Designing a helical minibinder against NapD

The binder covers a face of the chaperone NapD, from Aggregatibacter segnis, built mainly of β-strands. Valines, a glycine, an isoleucine and a tyrosine form a largely nonpolar patch, with charged and polar residues around its rim. The binder has 75 residues in three helices.

Target sequence: MNETEVLTMEEAKDWHVVGLVVQGKPQKIPAIRTALLAIPNTEVPTFDEKIGKIVAVMQSHDQHILLNNMESVKDIDGVITVSLIYHQQDEQSE

Starting binder: SKSEVYDMLLLMNNNGESLRELAEDTIEEAEFMIELLRRQEEEEEDEERRRRLRRWRRYAEYHREILEEIEEELN

Predicted complex (target, then binder):
């Protein structure tokens, strides 16, 4: 990882955060979670394996990168639907 | 803004639902996300992570309120 790239991200004031609910086959939830965590700047704060739902949060300074990352979730094996719940710009950049 | 939420709904629409149906479904998913984040927030011992969970929950709550306004207008 380039140290300069890390510092650039921290210095960017326009930051986009999206919250997703990913519906998948219950038996696939562990694998889906692992695949989500491999996407850059993506976290999985919580999930419910029994009902097959995962909460994912993605961030980026570039909304086009963010859209591409969101679209890639649909291709993960076992994913049935991806619901975009919110898209928030970092209010600190005001 | 309400227009940004409309754009968001259209972006994720699978073309099988009316806009009203999509808004209703998204509200239900938002309520689910809010509940799961609240539970995780209550269990989280690290203050920094708890603050992030709370922020993410409040984003979902704010968008749910806008989605409810949109649904109301669509009847």
């Amino acid at each position: 990882m380039n140290e300069t790239e890390v510092l650039t991200m921290e210095e960017a004031k326009d930051w986009h955060v999206v919250g997703l609910v990913v519906q998948g086959k219950p038996q696939k939830i562990p694998a889906i979670r692992t695949a989500l965590l491999a996407i850059p700047n993506t976290e999985v704060p919580t999930f419910d394996e029994k009902i097959g739902k995962i909460v994912a949060v993605m961030q980026s300074h570039d909304q086009h990168i963010l859209l591409n990352n969101m679209e890639s979730v649909k291709d993960i094996d076992g994913v049935i639907t991806v619901s975009l719940i919110y898209h928030q710009q970092d209010e600190q950049s005001e | 803004s309400k227009s940004e939420v409309y754009d968001m709904l259209l972006l994720m629409n699978n073309n099988g639902e009316s806009l009203r149906e999509l808004a209703e479904d998204t509200i239900e998913e938002a309520e689910f996300m809010i509940e799961l984040l609240r539970r995780q927030e209550e269990e989280e011992e690290d203050e920094e992570r708890r603050r992030r969970l709370r922020r993410w929950r409040r984003y979902a709550e704010y968008h749910r309120e806008i989605l409810e306004e949109i649904e109301e207008e669509l009847n």

The structures and binding effects described here may be plausible, but all are computed and none is measured. Each variant is compared with the parent sequence, the best design up to that point. Mutations are always in the binder.

Variant 1. Methionine in place of Leu11, valine in place of Asp25 and arginine in place of Tyr59 are predicted to impair binding severely. In the parent, Leu11 on helix 1 grazes the target, Asp25 on helix 2 makes no steady contact, and Tyr59 on helix 3 lies against target Val17, Tyr86 and Gln88. The variant cannot be placed reliably on NapD, and no single mutation can be blamed.

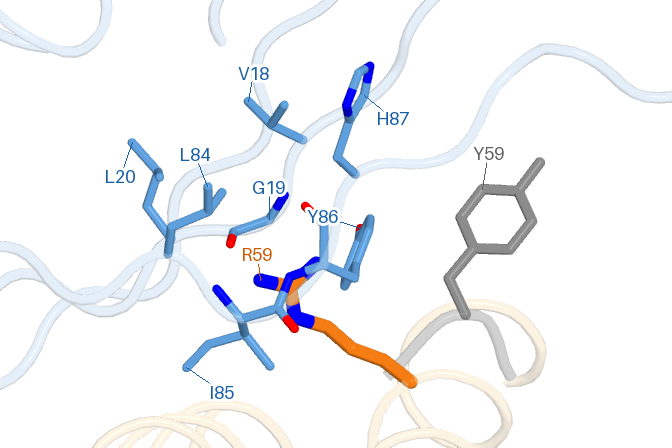
Arginine in place of Tyr59, overlaid on the parent's pose near target Ile85, Tyr86 and His87, with old side chains gray, new ones orange and target residues blue. Throughout, dashed lines are the polar contacts of just the one model drawn; the description keeps to bonds found in a majority of the models.

Variant 2. With phenylalanine in place of Met33 and alanine in place of His63, predicted binding is essentially unchanged. From helix 2, Phe33 covers the same patch as methionine: target Gly19, Leu20, Val21, Val55, Ile85 and Tyr86. Glycine has no side chain, which probably leaves room for the ring. On helix 3, Ala63 still touches target Tyr86 but gives up histidine's hydrogen bond to the backbone of target His87. The parent is retained.

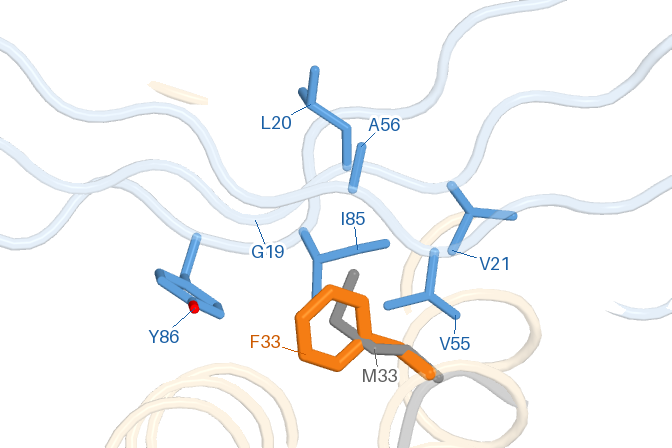
Phenylalanine in place of Met33, with target Gly19, Val21, Val55 and Ile85.

Variant 3. Phenylalanine in place of both Met12 and Leu37, with leucine in place of His63, is expected to give a much weaker binder. Met12 on helix 1 normally meets target Leu84, and Leu37 on helix 2 meets target Pro45 and Val55. Rigid rings may crowd these sites, but the modelled complex is too uncertain to tell.

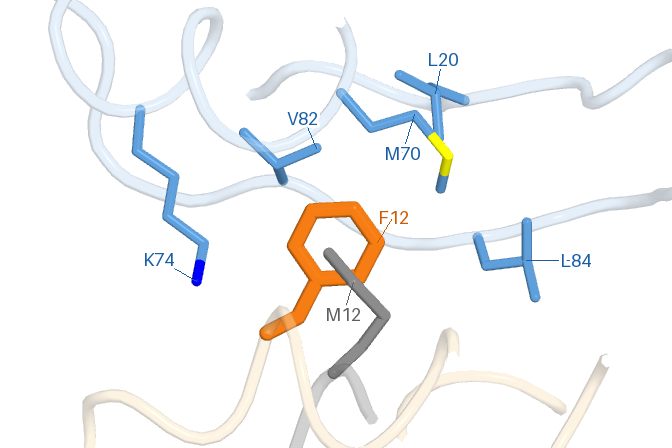
Phenylalanine in place of Met12, with target Met70, Val82 and Leu84.

Variant 4. Asparagine in place of Gln40, tyrosine in place of Trp56 and isoleucine in place of Tyr59 are predicted to be strongly deleterious. In the parent, Gln40 on helix 2 reaches target Thr46, and Trp56 on helix 3 spans target Glu43, Pro45 and Val57. All three replacements are smaller, so lost coverage could explain why no dependable binding mode emerges.

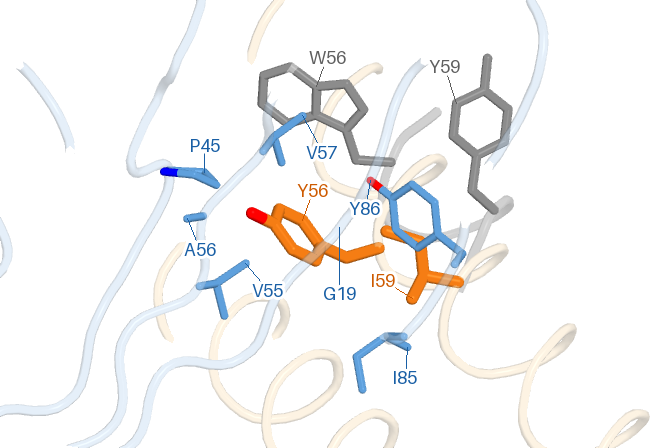
Tyrosine in place of Trp56 and isoleucine in place of Tyr59, overlaid on the parent's pose near target Pro45, Val57 and Tyr86.

Variant 5. Tryptophan in place of Met8 and proline in place of Phe32 are expected to hurt greatly. On helix 1, Trp8 trades methionine's contacts with target Ile85 and Tyr86 for Val18, Leu67, Met70 and His87, and hydrogen-bonds to the last. Pro32 keeps target Lys53 but loses Ile51. Proline lacks the amide hydrogen needed within a helix, so distortion of helix 2 may outweigh any gain, though the two effects are not separated.

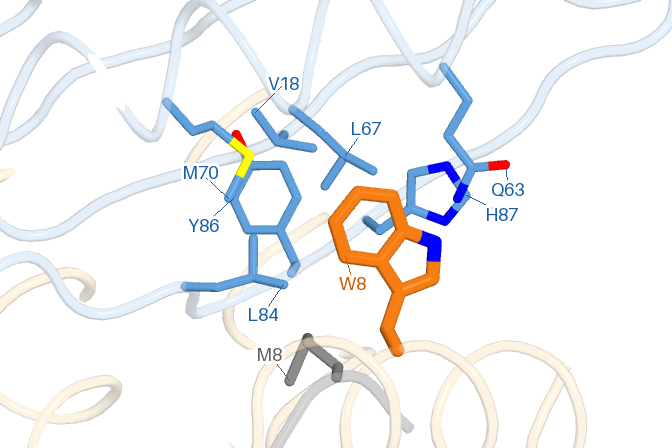
Tryptophan in place of Met8, with target Val18, Leu67, Met70 and His87.

Variant 6. Predicted binding is sharply reduced by aspartate in place of Leu37 and alanine in place of His63. The variant finds no convincing position on the target. Since variant 2 tolerates Ala63, suspicion falls on Asp37, which would bring a charge against nonpolar target Pro45 and Val55.

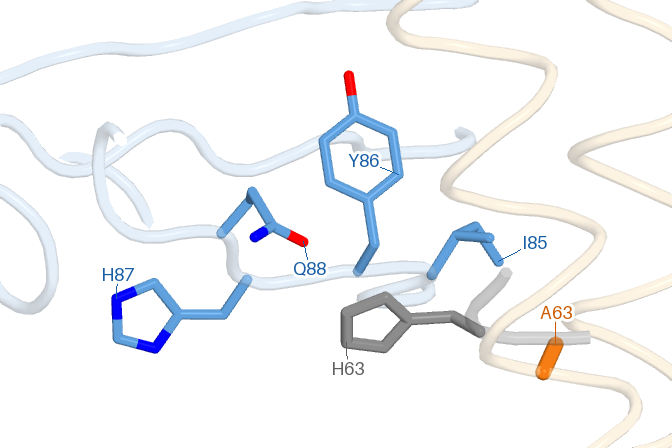
Alanine in place of His63, overlaid on the parent's pose near target Tyr86 and His87.

Variant 7. Lysine in place of Met33 and isoleucine in place of Gln40 are expected to make a far weaker binder. No trustworthy complex is obtained. Lysine resembles methionine in reach, but its charge would be costly to bury among target Val21, Val55 and Ile85. Altering the contact with target Thr46 at position 40 may also contribute.

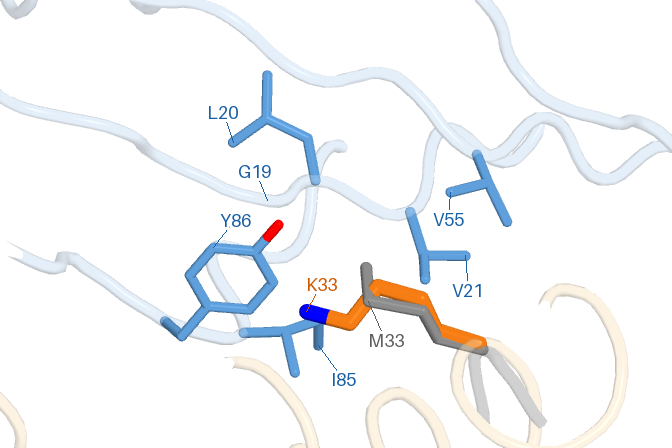
Lysine in place of Met33, overlaid on the parent's pose near target Val21, Val55 and Ile85.

Variant 8. Isoleucine in place of Glu43 and arginine in place of Tyr59 are predicted to improve binding. Arg59 leaves target Val17 but stays against Tyr86 and Gln88, adding a hydrogen bond to Gln88 and a salt bridge to Asp90. Its long, charged side chain seems suited to this polar rim. Binder position 43, on helix 2, has no steady contact before or after, although nearby Arg39 now pairs with target Asp48 and Gln40 hydrogen-bonds to target Thr46. Arg59 alone is thus unlikely to explain variant 1. Both mutations enter the parent sequence.

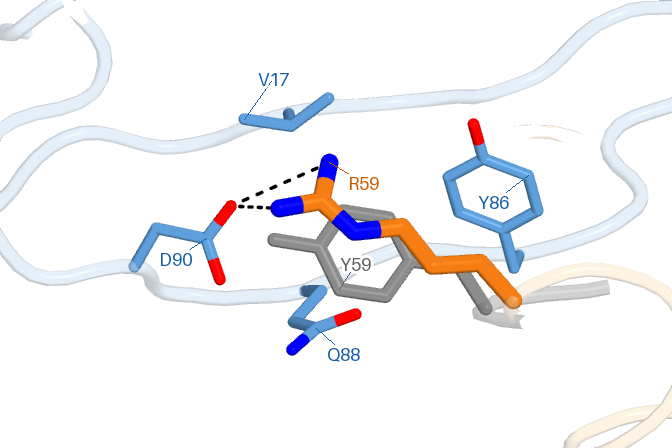
Arginine in place of Tyr59, with target Tyr86, Gln88 and Asp90.

Variant 9. Glycine in place of Leu36 and lysine in place of Arg49 are predicted to be roughly neutral. Leu36 on helix 2 rests against target Asp48 and Val55, whereas glycine only brushes Thr46. Position 49 on helix 3 loses its faint contacts. The new polar links from binder Arg39 and Gln40 disappear, but binder Glu29 and Phe32 gain contact with target Val21, perhaps in compensation. The parent stands.

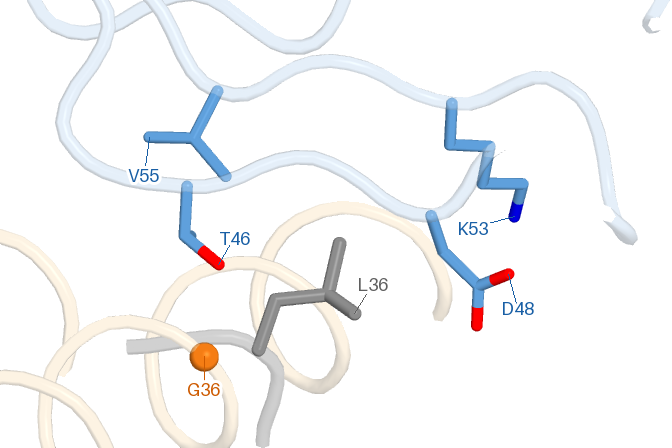
Glycine in place of Leu36, with target Thr46, Asp48 and Val55.

Variant 10. Histidine in place of Met33, isoleucine in place of Leu36 and lysine in place of Arg52 are predicted to impair binding greatly. His33 keeps methionine's neighbors and even hydrogen-bonds to the backbone of target Leu20. Ile36 still meets target Val55, and Lys52 on helix 3 preserves a salt bridge to target Glu43. Burying a polar ring may cost more than its hydrogen bond repays, but the Arg39 salt bridge and Arg59 hydrogen bond from the binder are also lost.

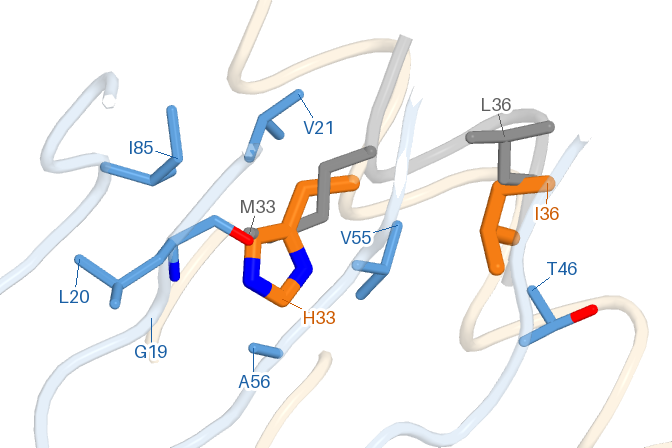
Histidine in place of Met33 and isoleucine in place of Leu36, with target Leu20, Thr46 and Val55.

Variant 11. With glutamine in place of Glu29 and glutamate in place of Ala60, predicted binding is greatly reduced. Neutralizing position 29 on helix 2 removes the charge that pairs with target Lys53. On helix 3, a larger, charged group takes over alanine's spot against target Tyr86. Either could account for the unresolved binding mode.

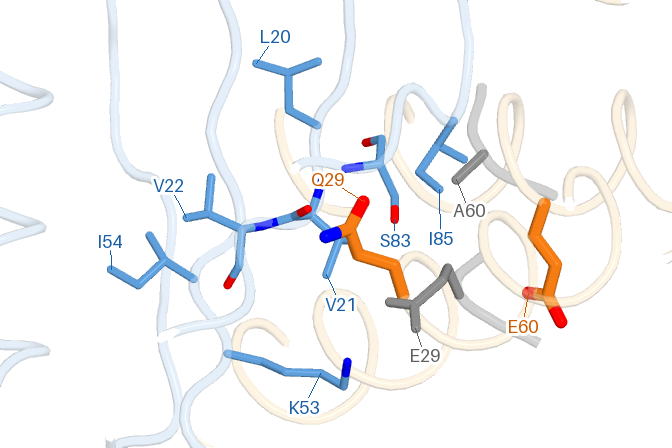
Glutamine in place of Glu29 and glutamate in place of Ala60, overlaid on the parent's pose near target Lys53, Ser83 and Ile85.

Variant 12. Leucine in place of Ala30 and glutamine in place of Met33 are expected to hurt badly. Ala30 on helix 2 sits against target Ile85, where leucine may not fit, and glutamine is another polar residue facing the nonpolar patch. Both explanations are tentative, as the complex cannot be modelled with assurance.

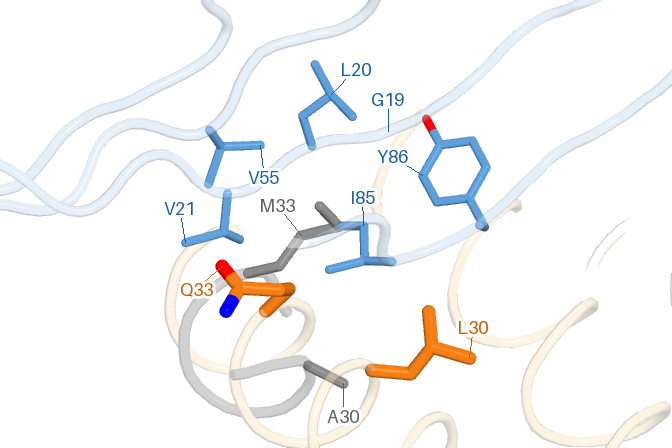
Glutamine in place of Met33 and leucine in place of Ala30, with target Gly19, Val21 and Ile85.

Variant 13. Isoleucine in place of Gln40, asparagine in place of Leu53 and leucine in place of Arg59 are expected to give a weaker binder. Ile40 touches target Pro45 and Thr46 but cannot hydrogen-bond through its side chain. Leu59 stays against target Tyr86 and Gln88 without arginine's hydrogen bond or salt bridge. Binder position 53, on helix 3, merely skims target Pro45 either way, so the lost polar bonds are the likelier cause.

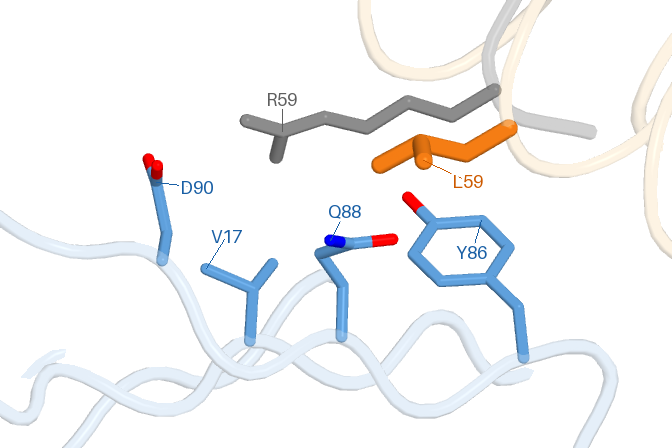
Leucine in place of Arg59, with target Tyr86, Gln88 and Asp90.

Variant 14. Tryptophan in place of both Ala30 and His63, with histidine in place of Ala60, is predicted to be highly deleterious. The original residues lie against target Ile85 and Tyr86. Three larger side chains could hold the helices off that strand, consistent with the lack of a well-defined complex.

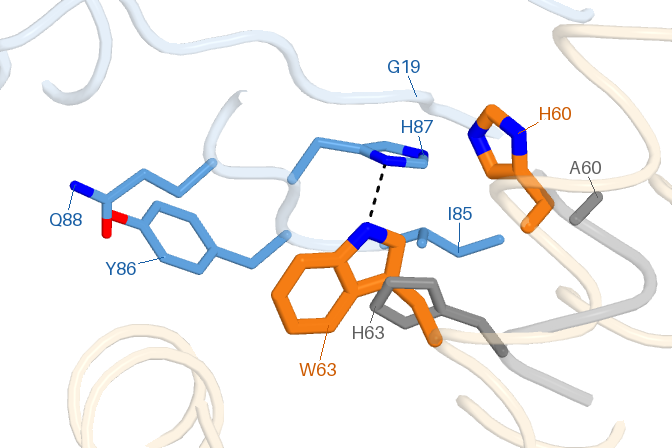
Tryptophan in place of His63 and histidine in place of Ala60, with target Ile85, Tyr86 and His87.

Variant 15. Methionine in place of both Leu11 and Glu41, with alanine in place of His63, is expected to help. Met11 lightly touches target Leu84 as well as Leu67, while position 41 on helix 2 has no steady contact. Ala63 meets target Ile85 where histidine met Tyr86. Elsewhere, binder Glu29 gains target Val21, but contacts with target Leu20, Pro45 and Tyr86 are lost. These shifts do not clearly explain the gain. All three mutations join the parent sequence.

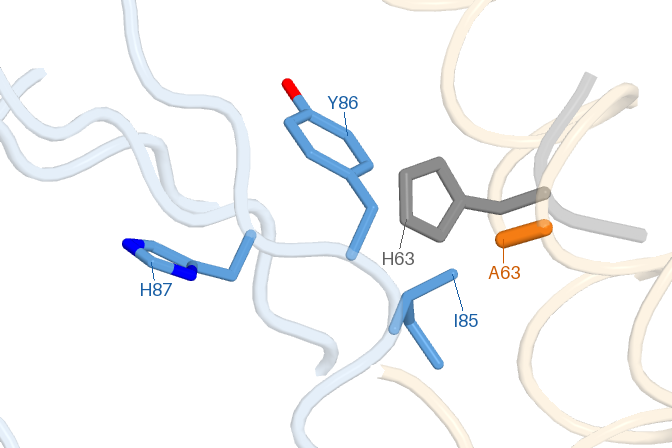
Alanine in place of His63, with target Ile85, Tyr86 and His87.

Variant 16. Phenylalanine in place of Met33, alanine in place of Glu72 and aspartate in place of Glu73 leave predicted binding about the same. Phe33 again covers the central patch and restores contact with target Leu20, while binder Arg55 loses a salt bridge to target Glu94. Positions 72 and 73, at the end of helix 3, have no lasting contact with NapD. The parent is kept.

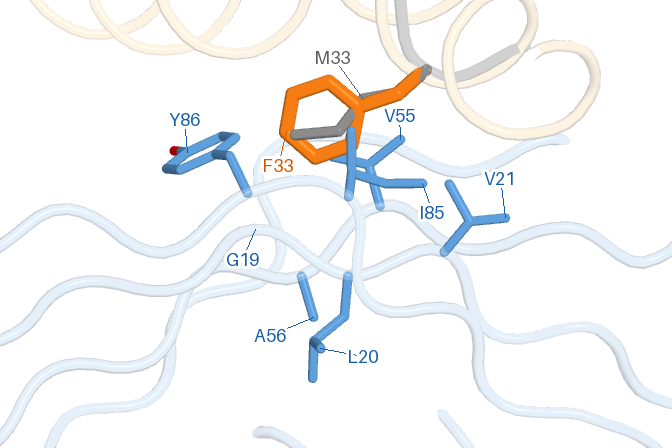
Phenylalanine in place of Met33, with target Gly19, Leu20, Val21 and Val55.

Variant 17. Valine in place of Asp25 and histidine in place of Glu48 are predicted to impair binding severely. Neither Asp25 on helix 2 nor Glu48 on helix 3 steadily touches the target, so contacts do not explain why the binding mode becomes uncertain. Val25 also occurs in variant 1, whose other mutations appear in improved designs. It is therefore the main suspect, perhaps through an effect on the binder's own fold.

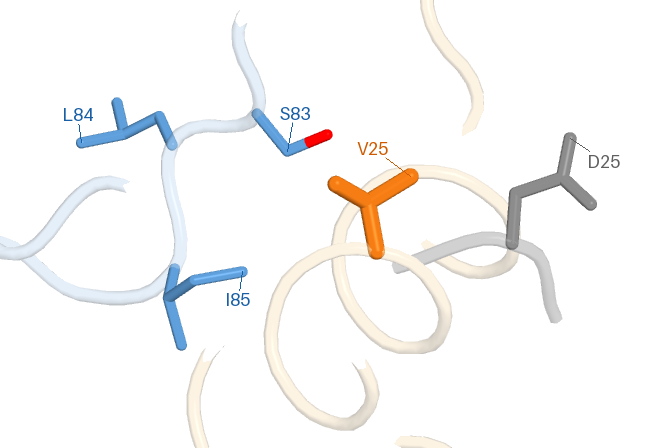
Valine in place of Asp25, overlaid on the parent's pose near target Ser83, Leu84 and Ile85.

The best design is variant 15, which carries Met11, Met41, Ile43, Arg59 and Ala63. It has a confidently modelled interface and is expected to be a much stronger binder than the starting design.

Final binder: SKSEVYDMLLMMNNNGESLRELAEDTIEEAEFMIELLRRQMEIEEDEERRRRLRRWRRRAEYAREILEEIEEELN

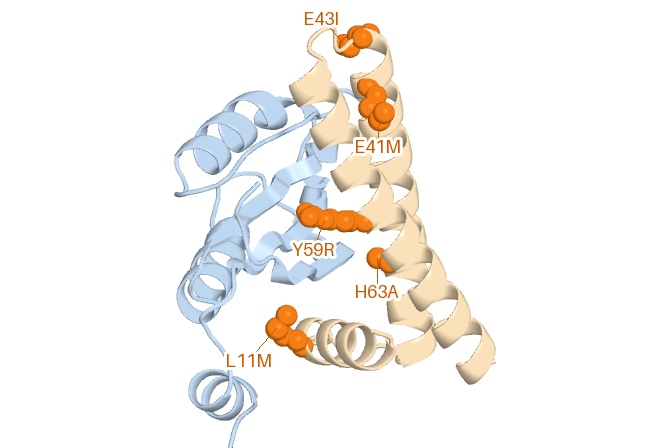
The final complex, with NapD pale blue, the binder pale orange and side chains that differ from the start as orange spheres.

Against NapD, the predictions favor a nonpolar center with polar partners around it. Binder position 33 suits methionine or phenylalanine, over target Gly19, Val21, Val55, Ile85 and Tyr86. Around it, the best design keeps Met8 and Met12 against target Leu84, Phe32 against Ile51, Leu37 against Val55, and Trp56 against Pro45 and Val57. Alanine suits binder positions 30, 60 and 63, near target Ile85 and Tyr86, while position 36 appears more forgiving.

At the rim, the models favor binder Arg59 near target Asp90 and Gln40 near target Thr46. Binder Glu29, Arg39, Arg52 and Arg55 pair with target Lys53, Asp48, Glu43 and Glu94, respectively. The predictions argue against polar or charged residues at binder position 33, a charge at 37, bulk at 30 or 60, proline within helix 2, and valine at 25. Because every variant combines mutations, each of these preferences remains an inference.